Q: The target is large ribosomal subunit protein uL5 from Methanoculleus marisnigri: MTAMKDIYIDKVVVHMGVGESGERLVKAEDLVKQITGQKPVRTIAKRTQPAFGIRKGAPIGCKVTLRRENAEKFITTALDIIERRLAPSQFDRTGNVSFGIEEHTDFPGMSYDPTIGIYGMDVNVVLEYKGARIARRSVERRKLPADQKVNKEEAIAFMCENYRVEV

The starting nanobody, numbered sequentially along its chain, is: QVQLVESGGGLVQAGGSLRLSCAASGSTSGITKTGWYRQAPGKQRELVATISSLGNLLYADSVKGRFTISRDNAKNTVYLQMNSLKPEDTAVYYCRHRRRLRGETDTYWGQGTQVTVSS

Predicted starting complex, target first:
Amino acid sequence: MTAMKDIYIDKVVVHMGVGESGERLVKAEDLVKQITGQKPVRTIAKRTQPAFGIRKGAPIGCKVTLRRENAEKFITTALDIIERRLAPSQFDRTGNVSFGIEEHTDFPGMSYDPTIGIYGMDVNVVLEYKGARIARRSVERRKLPADQKVNKEEAIAFMCENYRVEV
Amino acid sequence: QVQLVESGGGLVQAGGSLRLSCAASGSTSGITKTGWYRQAPGKQRELVATISSLGNLLYADSVKGRFTISRDNAKNTVYLQMNSLKPEDTAVYYCRHRRRLRGETDTYWGQGTQVTVSS
């Protein structure tokens, strides 16, 4: 049985969607690695988009999944960049918190290079109850009851109390 | 709405100095980044200097050591001190504010101020 106040950050997903392959994607990968300390994986186009010259399966972005210490370091900086302000609409009903950072140069230690330009990123924070991992390890694999998933109000409270977020 | 008014441009001889000012009025809460950009005739607008709400400073390589961005929060004003000016610094200089409120990001630009550096 999971207590409602035993919420933690399961992971933080950082995604740069550049909409093309080639040099711009390579630079986005370099930036994500520089910012997060972790090598990203490429994300692919799920549909062919002839207007943009994109074929299904083409690499058009990159993402990294951060956990534990790496997630904590990143989210602390990312929240400072957005001045720890989130809207209720950025919290979903299943414990996800999403926001964007429009300019990679907002991160400390970044320099401006006009040849690479400015890259934005999407940040998704996944919250879970600690007991969710225990339930998944049981002999009987079952869908978690609704009261075992972080809800919107709990996610808001968690972020406000533990990360000084204003909502 | 945020309204930005640049001032301090003008004509100056090479080697001289100017200080640009960008006064902000209206609802100024939620400003996360302020910067100066410039656009020479026939060229793209380019970043010159920015200062974030966290105090992080960023300068274009072409102006490092010569230009200094600063702000006075009490006056809602951002400054660009330009020293050792060169003819290639000639451009219209624009102030930009980035505002984040309720999960939305907006960008505001001033009308621009002309800087002309004669040889």
């Amino acid at each position: 049985m999971t207590a409602m106040k035993d919420i933690y950050i399961d992971k933080v997903v950082v995604h740069m969607g550049v909409g093309e392959s080639g040099e711009r994607l390579v630079k986005a990968e370099d930036l994500v690695k520089q910012i997060t300390g972790q090598k990203p994986v490429r994300t692919i186009a799920k549909r062919t988009q002839p207007a943009f010259g994109i074929r299904k399966g083409a690499p058009i972005g990159c993402k990294v999944t951060l956990r534990r210490e790496n997630a904590e370091k990143f989210i602390t900086t990312a929240l400072d960049i957005i001045e720890r302000r989130l809207a209720p609409s950025q919290f979903d009903r299943t414990g996800n918190v999403s926001f964007g950072i429009e300019e990679h140069t907002d991160f400390p230690g970044m320099s401006y290079d006009p040849t690479i330009g400015i890259y934005g990123m999407d940040v998704n924070v996944v919250l879970e109850y600690k007991g969710a991992r225990i339930a998944r390890r049981s002999v009987e694999r079952r869908k978690l009851p609704a009261d075992q998933k972080v809800n919107k109000e709990e996610a808001i409270a968690f972020m406000c109390e533990n990360y000084r977020v204003e909502v | 709405q945020v309204q930005l008014v640049e001032s301090g441009g003008g004509l100056v001889q090479a080697g001289g100095s100017l200080r640009l000012s960008c006064a902000a009025s209206g609802s100024t809460s939620g400003i996360t980044k302020t910067g100066w950009y410039r656009q020479a005739p026939g060229k793209q607008r380019e970043l010159v200097a920015t200062i974030s709400s966290l105090g992080n400073l960023l300068y274009a390589d072409s102006v490092k050591g010569r230009f200094t961005i600063s702000r006075d929060n009490a006056k809602n004003t951002v400054y660009l001190q330009m020293n050792s000016l060169k003819p290639e610094d000639t451009a219209v200089y624009y102030c930009r504010h980035r505002r984040r409120l309720r999960g939305e990001t907006d960008t505001y630009w001033g009308q621009g101020t002309q800087v002309t550096v004669s040889s």

A: All structures and binding outcomes here are computed predictions, not measurements.

Q: What does Arg100→Tyr in the binder's CDR3 do?

A: It scores below the starting design, which remains the template. Arginine rests against the target's Ile82, hydrogen-bonds to its Gly100 backbone and forms a salt bridge with its Glu102. Tyrosine keeps only the Ile82 contact, so the lost polar interactions probably explain the drop.

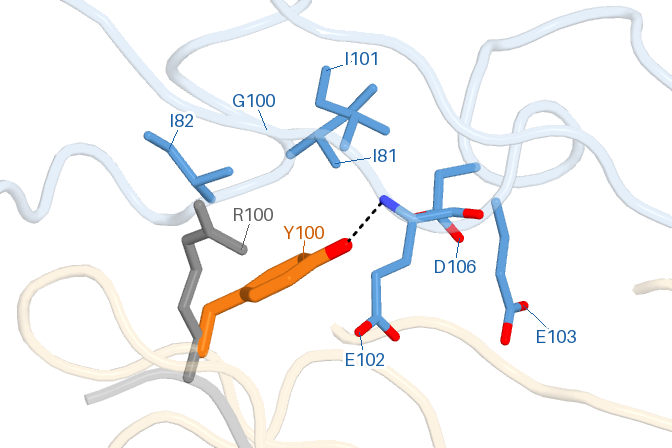
Arg100→Tyr, with the old side chain gray, the new one orange and target residues, including Ile82, Gly100 and Glu102, blue. These views use one predicted model apiece and draw its polar contacts as dashes; some don't hold up in repeat predictions, and the text doesn't count them.

Q: And Thr32→Trp in CDR1?

A: Predicted affinity is far lower. The small threonine sits against the target's Glu83, whereas the tryptophan variant has no reliable docked position. The bulky ring may not fit there.

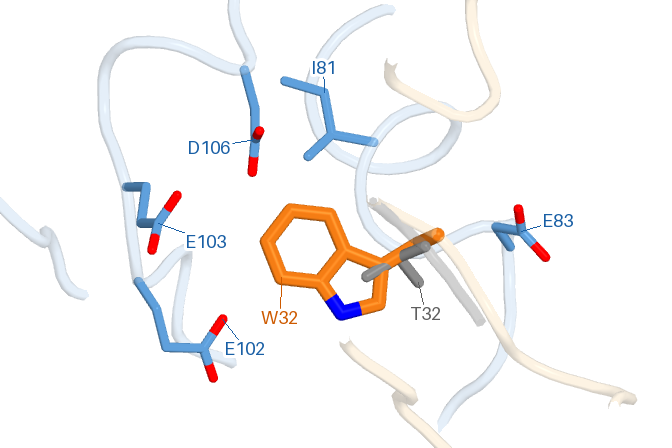
Thr32→Trp with target residues including Ile81 and Glu83.

Q: How does Thr105→Lys in CDR3 fare?

A: This variant scores far below the template. The binder's Thr105 touches and hydrogen-bonds to the target's Glu102. Lysine might seem a natural partner for that acid, but the complex can no longer be modelled with confidence, suggesting that opposite charge is not enough here.

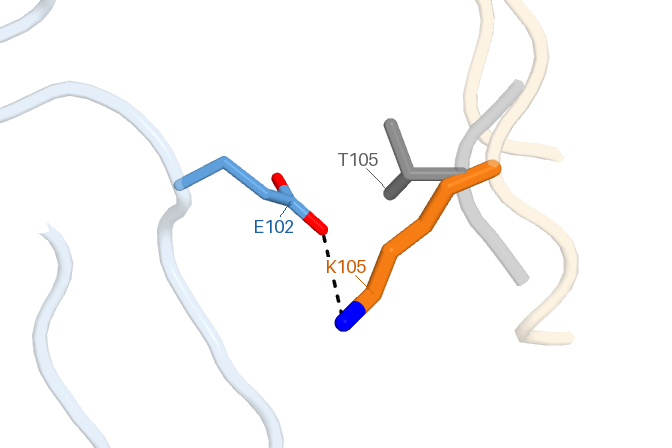
Thr105→Lys beside the target's Glu102.

Q: What about Thr105→Tyr?

A: Predicted affinity is higher, and this variant becomes the template. Tyrosine lies against the target's Glu102 and Gly100 and hydrogen-bonds to the backbone of Gly100, in a strand. The binder's Arg100 gives up its own bond to that backbone and its salt bridge, bonding to the target's Arg85 backbone instead, while binder Thr32 leaves target Glu83. Tyrosine's reach to the strand seems to outweigh those losses.

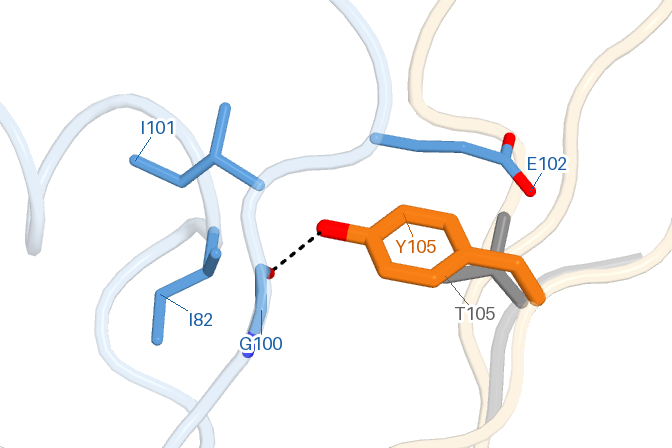
Thr105→Tyr with the target's Ile82, Gly100, Ile101 and Glu102.

Q: What happens with Arg102→Gly in the same loop?

A: It scores about level with the template and is not kept. Either residue only grazes the target's Ala87, so the long charged side chain appears to contribute little.

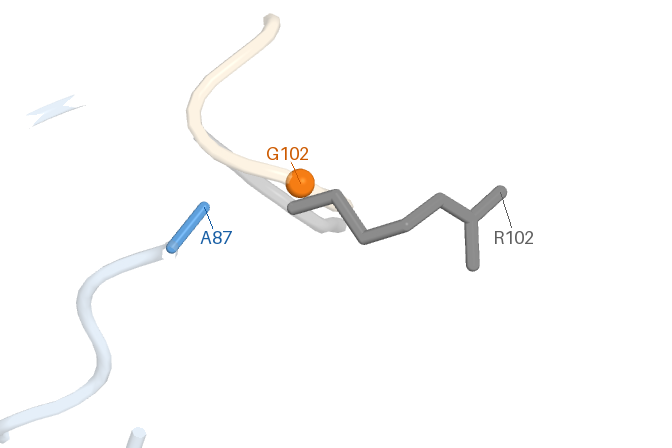
Arg102→Gly near the target's Ala87.

Q: And Tyr105→Phe?

A: Predicted affinity is much lower. Phenylalanine is tyrosine without the hydroxyl: it still leans on the target's Glu102 but loses both the hydrogen bond and the packing at Gly100. Binder Thr32 regains its contact with target Glu83, without rescuing the design. The comparison points to the hydroxyl as the group that anchors this ring.

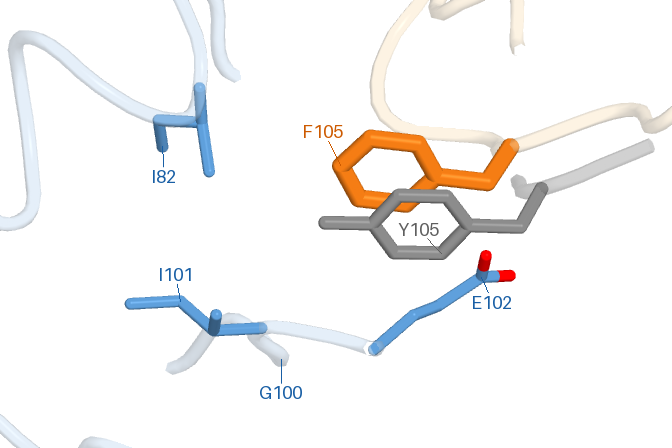
Tyr105→Phe with target residues including Gly100 and Glu102.

Q: What does Glu104→Arg in CDR3 do?

A: Predicted affinity is essentially unchanged, and the template stays. Neither side chain makes lasting contact with the target, which may be why reversing the charge matters so little.

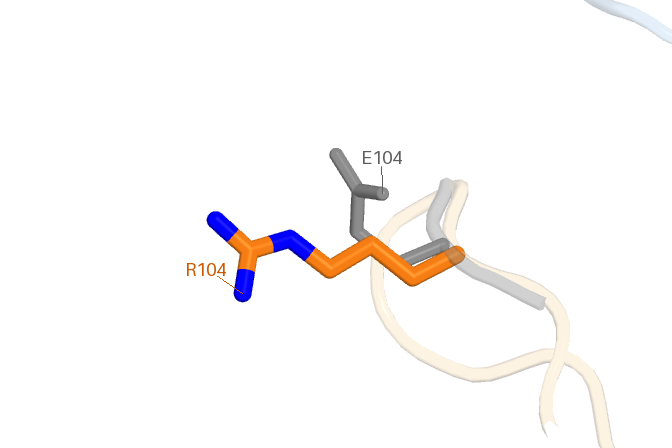
Glu104→Arg, with no target residue near enough to draw.

Q: How does Arg100→Tyr fare on the current template?

A: It scores below this template too. Here arginine touches the target's Ile82 and hydrogen-bonds to its Gln90 and its Arg85 backbone. Tyrosine preserves the Ile82 and Gln90 interactions but not the backbone bond. In both settings, then, arginine's advantage may lie in reaching the target's main chain with a flexible hydrogen-bond donor.

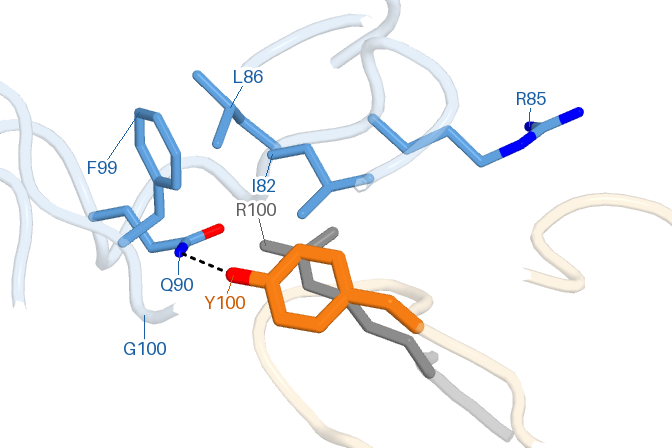
Arg100→Tyr with target residues including Ile82, Arg85 and Gln90.

Q: What about Tyr105→Asp?

A: The variant scores far below the template, and no dependable binding arrangement emerges. Aspartate is probably too short to replace tyrosine's bond to the target's Gly100, lacks its donor hydroxyl and would bring negative charge close to the target's Glu102.

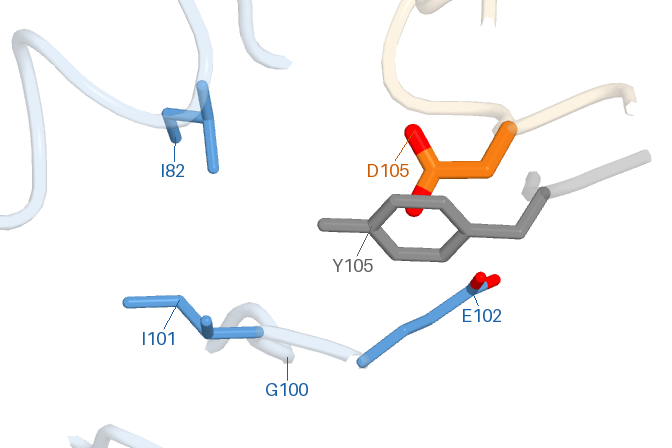
Tyr105→Asp with the target's Ile82, Gly100, Ile101 and Glu102.

Q: And Gly103→Ala in CDR3?

A: Predicted affinity is far lower. Glycine only brushes the target's Ala87 and Gln90, while alanine presses against Gln90. Binder Asn56 gains contact with target Pro108, but binder Tyr105 stops packing against target Gly100. Even an added methyl group may shift the loop enough to disturb that tyrosine.

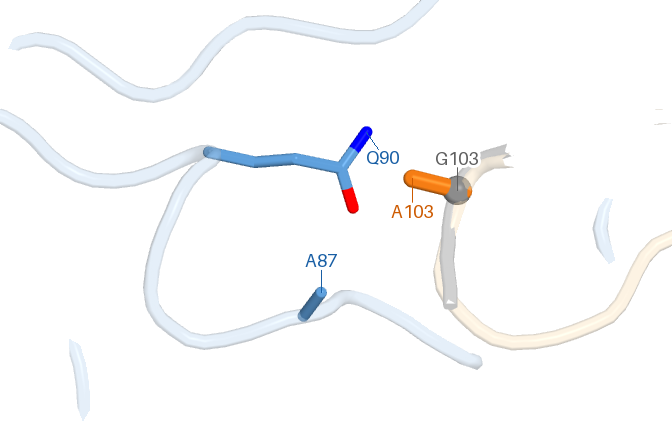
Gly103→Ala beside the target's Ala87 and Gln90.

Q: What comes of Arg96→Leu, at the start of CDR3?

A: It scores far below the template. Arginine forms a salt bridge with the target's Glu103, whereas leucine finds no stable partner, and binder Arg98 also loses its bridge to target Asp106. Binder Leu54 newly touches target Pro108, and binder Asn56 bonds to the backbone of target Thr105 and Phe107. These gains apparently cannot replace charge pairing with the acidic patch.

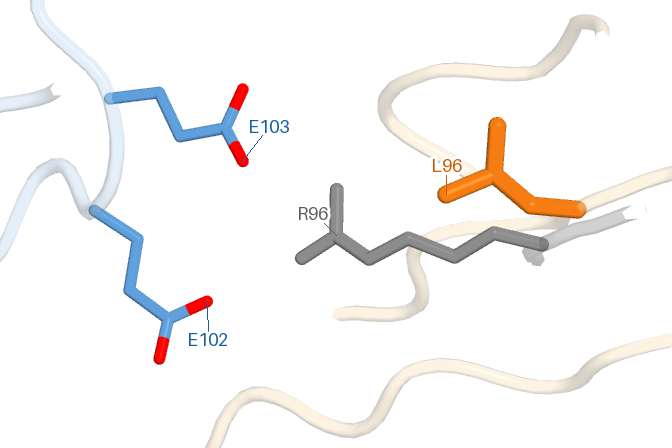
Arg96→Leu with the target's Glu102 and Glu103.

Q: How about Gly30→Leu in CDR1?

A: It scores about the same, so glycine stays. Leucine reaches the target's Arg85 where glycine has no persistent contact, showing that an extra contact need not raise predicted affinity.

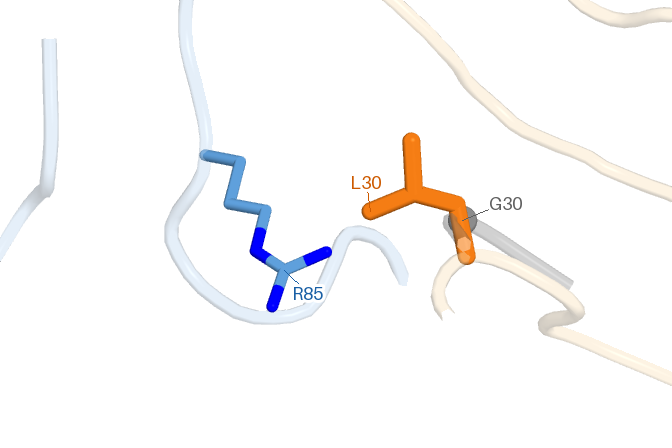
Gly30→Leu beside the target's Arg85.

Q: And Lys33→Tyr, also in CDR1?

A: Predicted affinity is much lower. Lysine forms salt bridges with the target's Glu103 and Asp106 and hydrogen-bonds to the target's Thr105. With tyrosine, the binder's placement becomes uncertain, plausibly because a bulky neutral ring cannot stand in for a positive charge between acids.

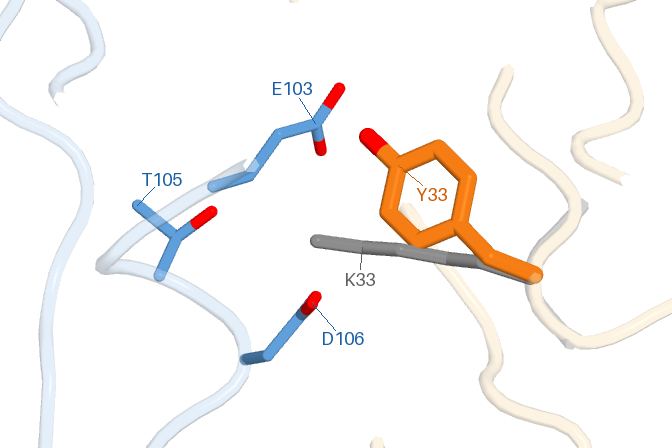
Lys33→Tyr laid onto the template's pose, with the target's Glu103, Thr105 and Asp106.

Q: What does Ser29→Glu in that loop do?

A: It scores above the template and is carried forward. Neither serine nor glutamate holds a contact with the target, so the contacts do not explain the gain.

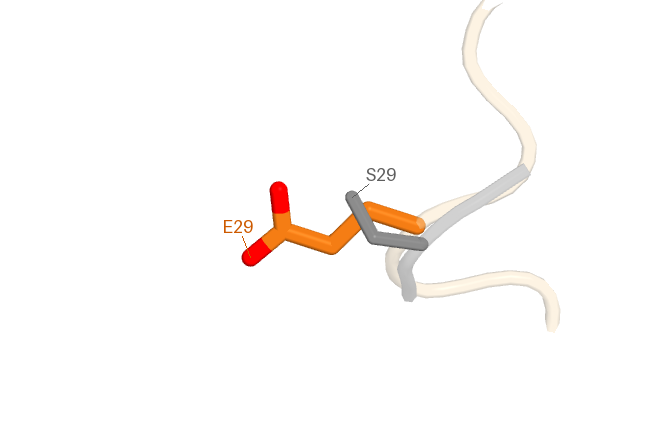
Ser29→Glu, with no target residue close enough to show.

Q: What about Thr107→Tyr in CDR3?

A: Predicted affinity is higher, making this the new template. Threonine does not engage the target consistently, but tyrosine lies against its Glu102 and hydrogen-bonds to it. Binder Tyr105 loses its packing on target Gly100 while keeping the backbone bond. The longer side chain likely helps by carrying a hydroxyl within reach of the acid.

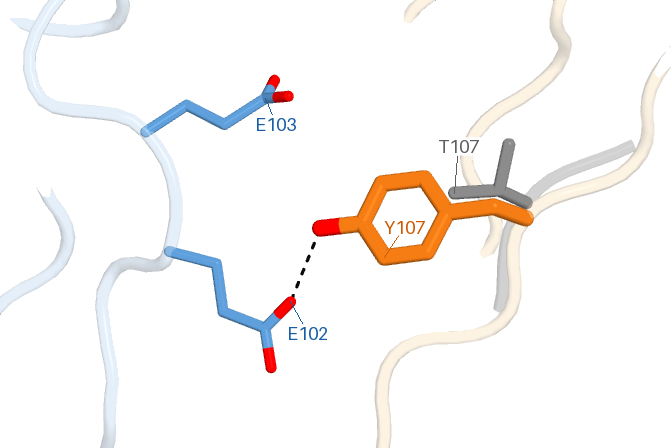
Thr107→Tyr with the target's Glu102 and Glu103.

Q: And Gly103→Leu?

A: This variant scores far below the template. Where glycine skims the surface, leucine settles against the target's Arg85, Leu86 and Ala87. Binder Leu54 and Leu58 gain contacts with target Asp80 and Met110, respectively, and binder Tyr59 forms a main-chain hydrogen bond with target Tyr112. However, binder Tyr105 loses its bond to target Gly100. As with alanine, a side chain here seems to unseat that tyrosine.

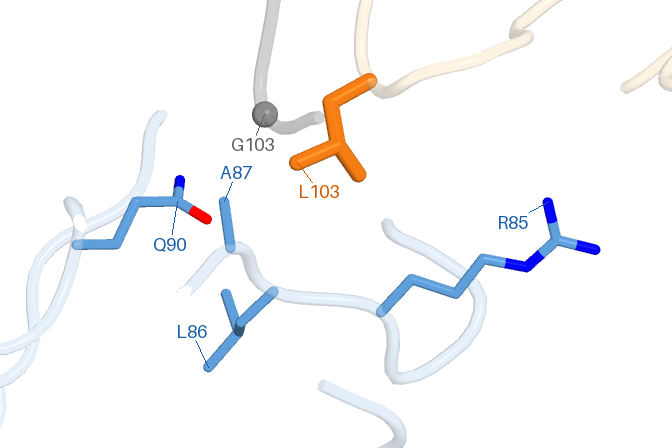
Gly103→Leu with the target's Arg85, Leu86, Ala87 and Gln90.

Q: Which design is best overall?

A: The one carrying the mutations Ser29→Glu + Thr105→Tyr + Thr107→Tyr. It scores far above the starting design, and its interface is predicted with confidence. Its sequence is: QVQLVESGGGLVQAGGSLRLSCAASGSTEGITKTGWYRQAPGKQRELVATISSLGNLLYADSVKGRFTISRDNAKNTVYLQMNSLKPEDTAVYYCRHRRRLRGEYDYYWGQGTQVTVSS

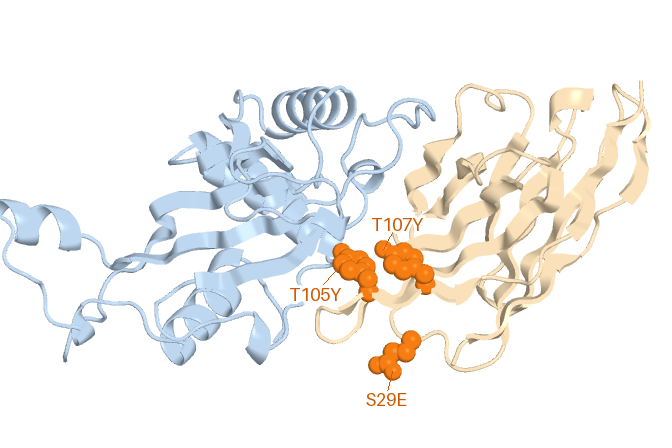
The whole final complex, with the target pale blue, the binder pale orange and the mutated side chains as orange spheres.

Q: What does this target want from a binder?

A: The predictions favor positive side chains facing the target's acidic Glu103 and Asp106, supplied by binder Lys33, Arg96 and Arg98, though the case for Arg98 rests on contacts alone. They favor arginine at binder position 100, bonding to the backbone of target Ile82 and Arg85. They also favor tyrosines at binder positions 105 and 107, which pack against target Glu102 and hydrogen-bond to the Gly100 backbone and Glu102, respectively. Glutamate at binder position 29 is preferred for no evident reason.

Around this core, binder Leu47 meets target Tyr112, binder Ser53 bonds to target Glu83, and binder Leu58 rests on target Thr105 and Ser111, although no variant probes these positions.

On the binder, the predictions argue against replacing Lys33 or Arg96 with neutral residues, placing tryptophan at 32 or tyrosine at 100, putting a charge or a ring without a hydroxyl at 105, and giving Gly103 a side chain. Added packing does not appear to repay the loss of the central salt bridges and hydrogen bonds.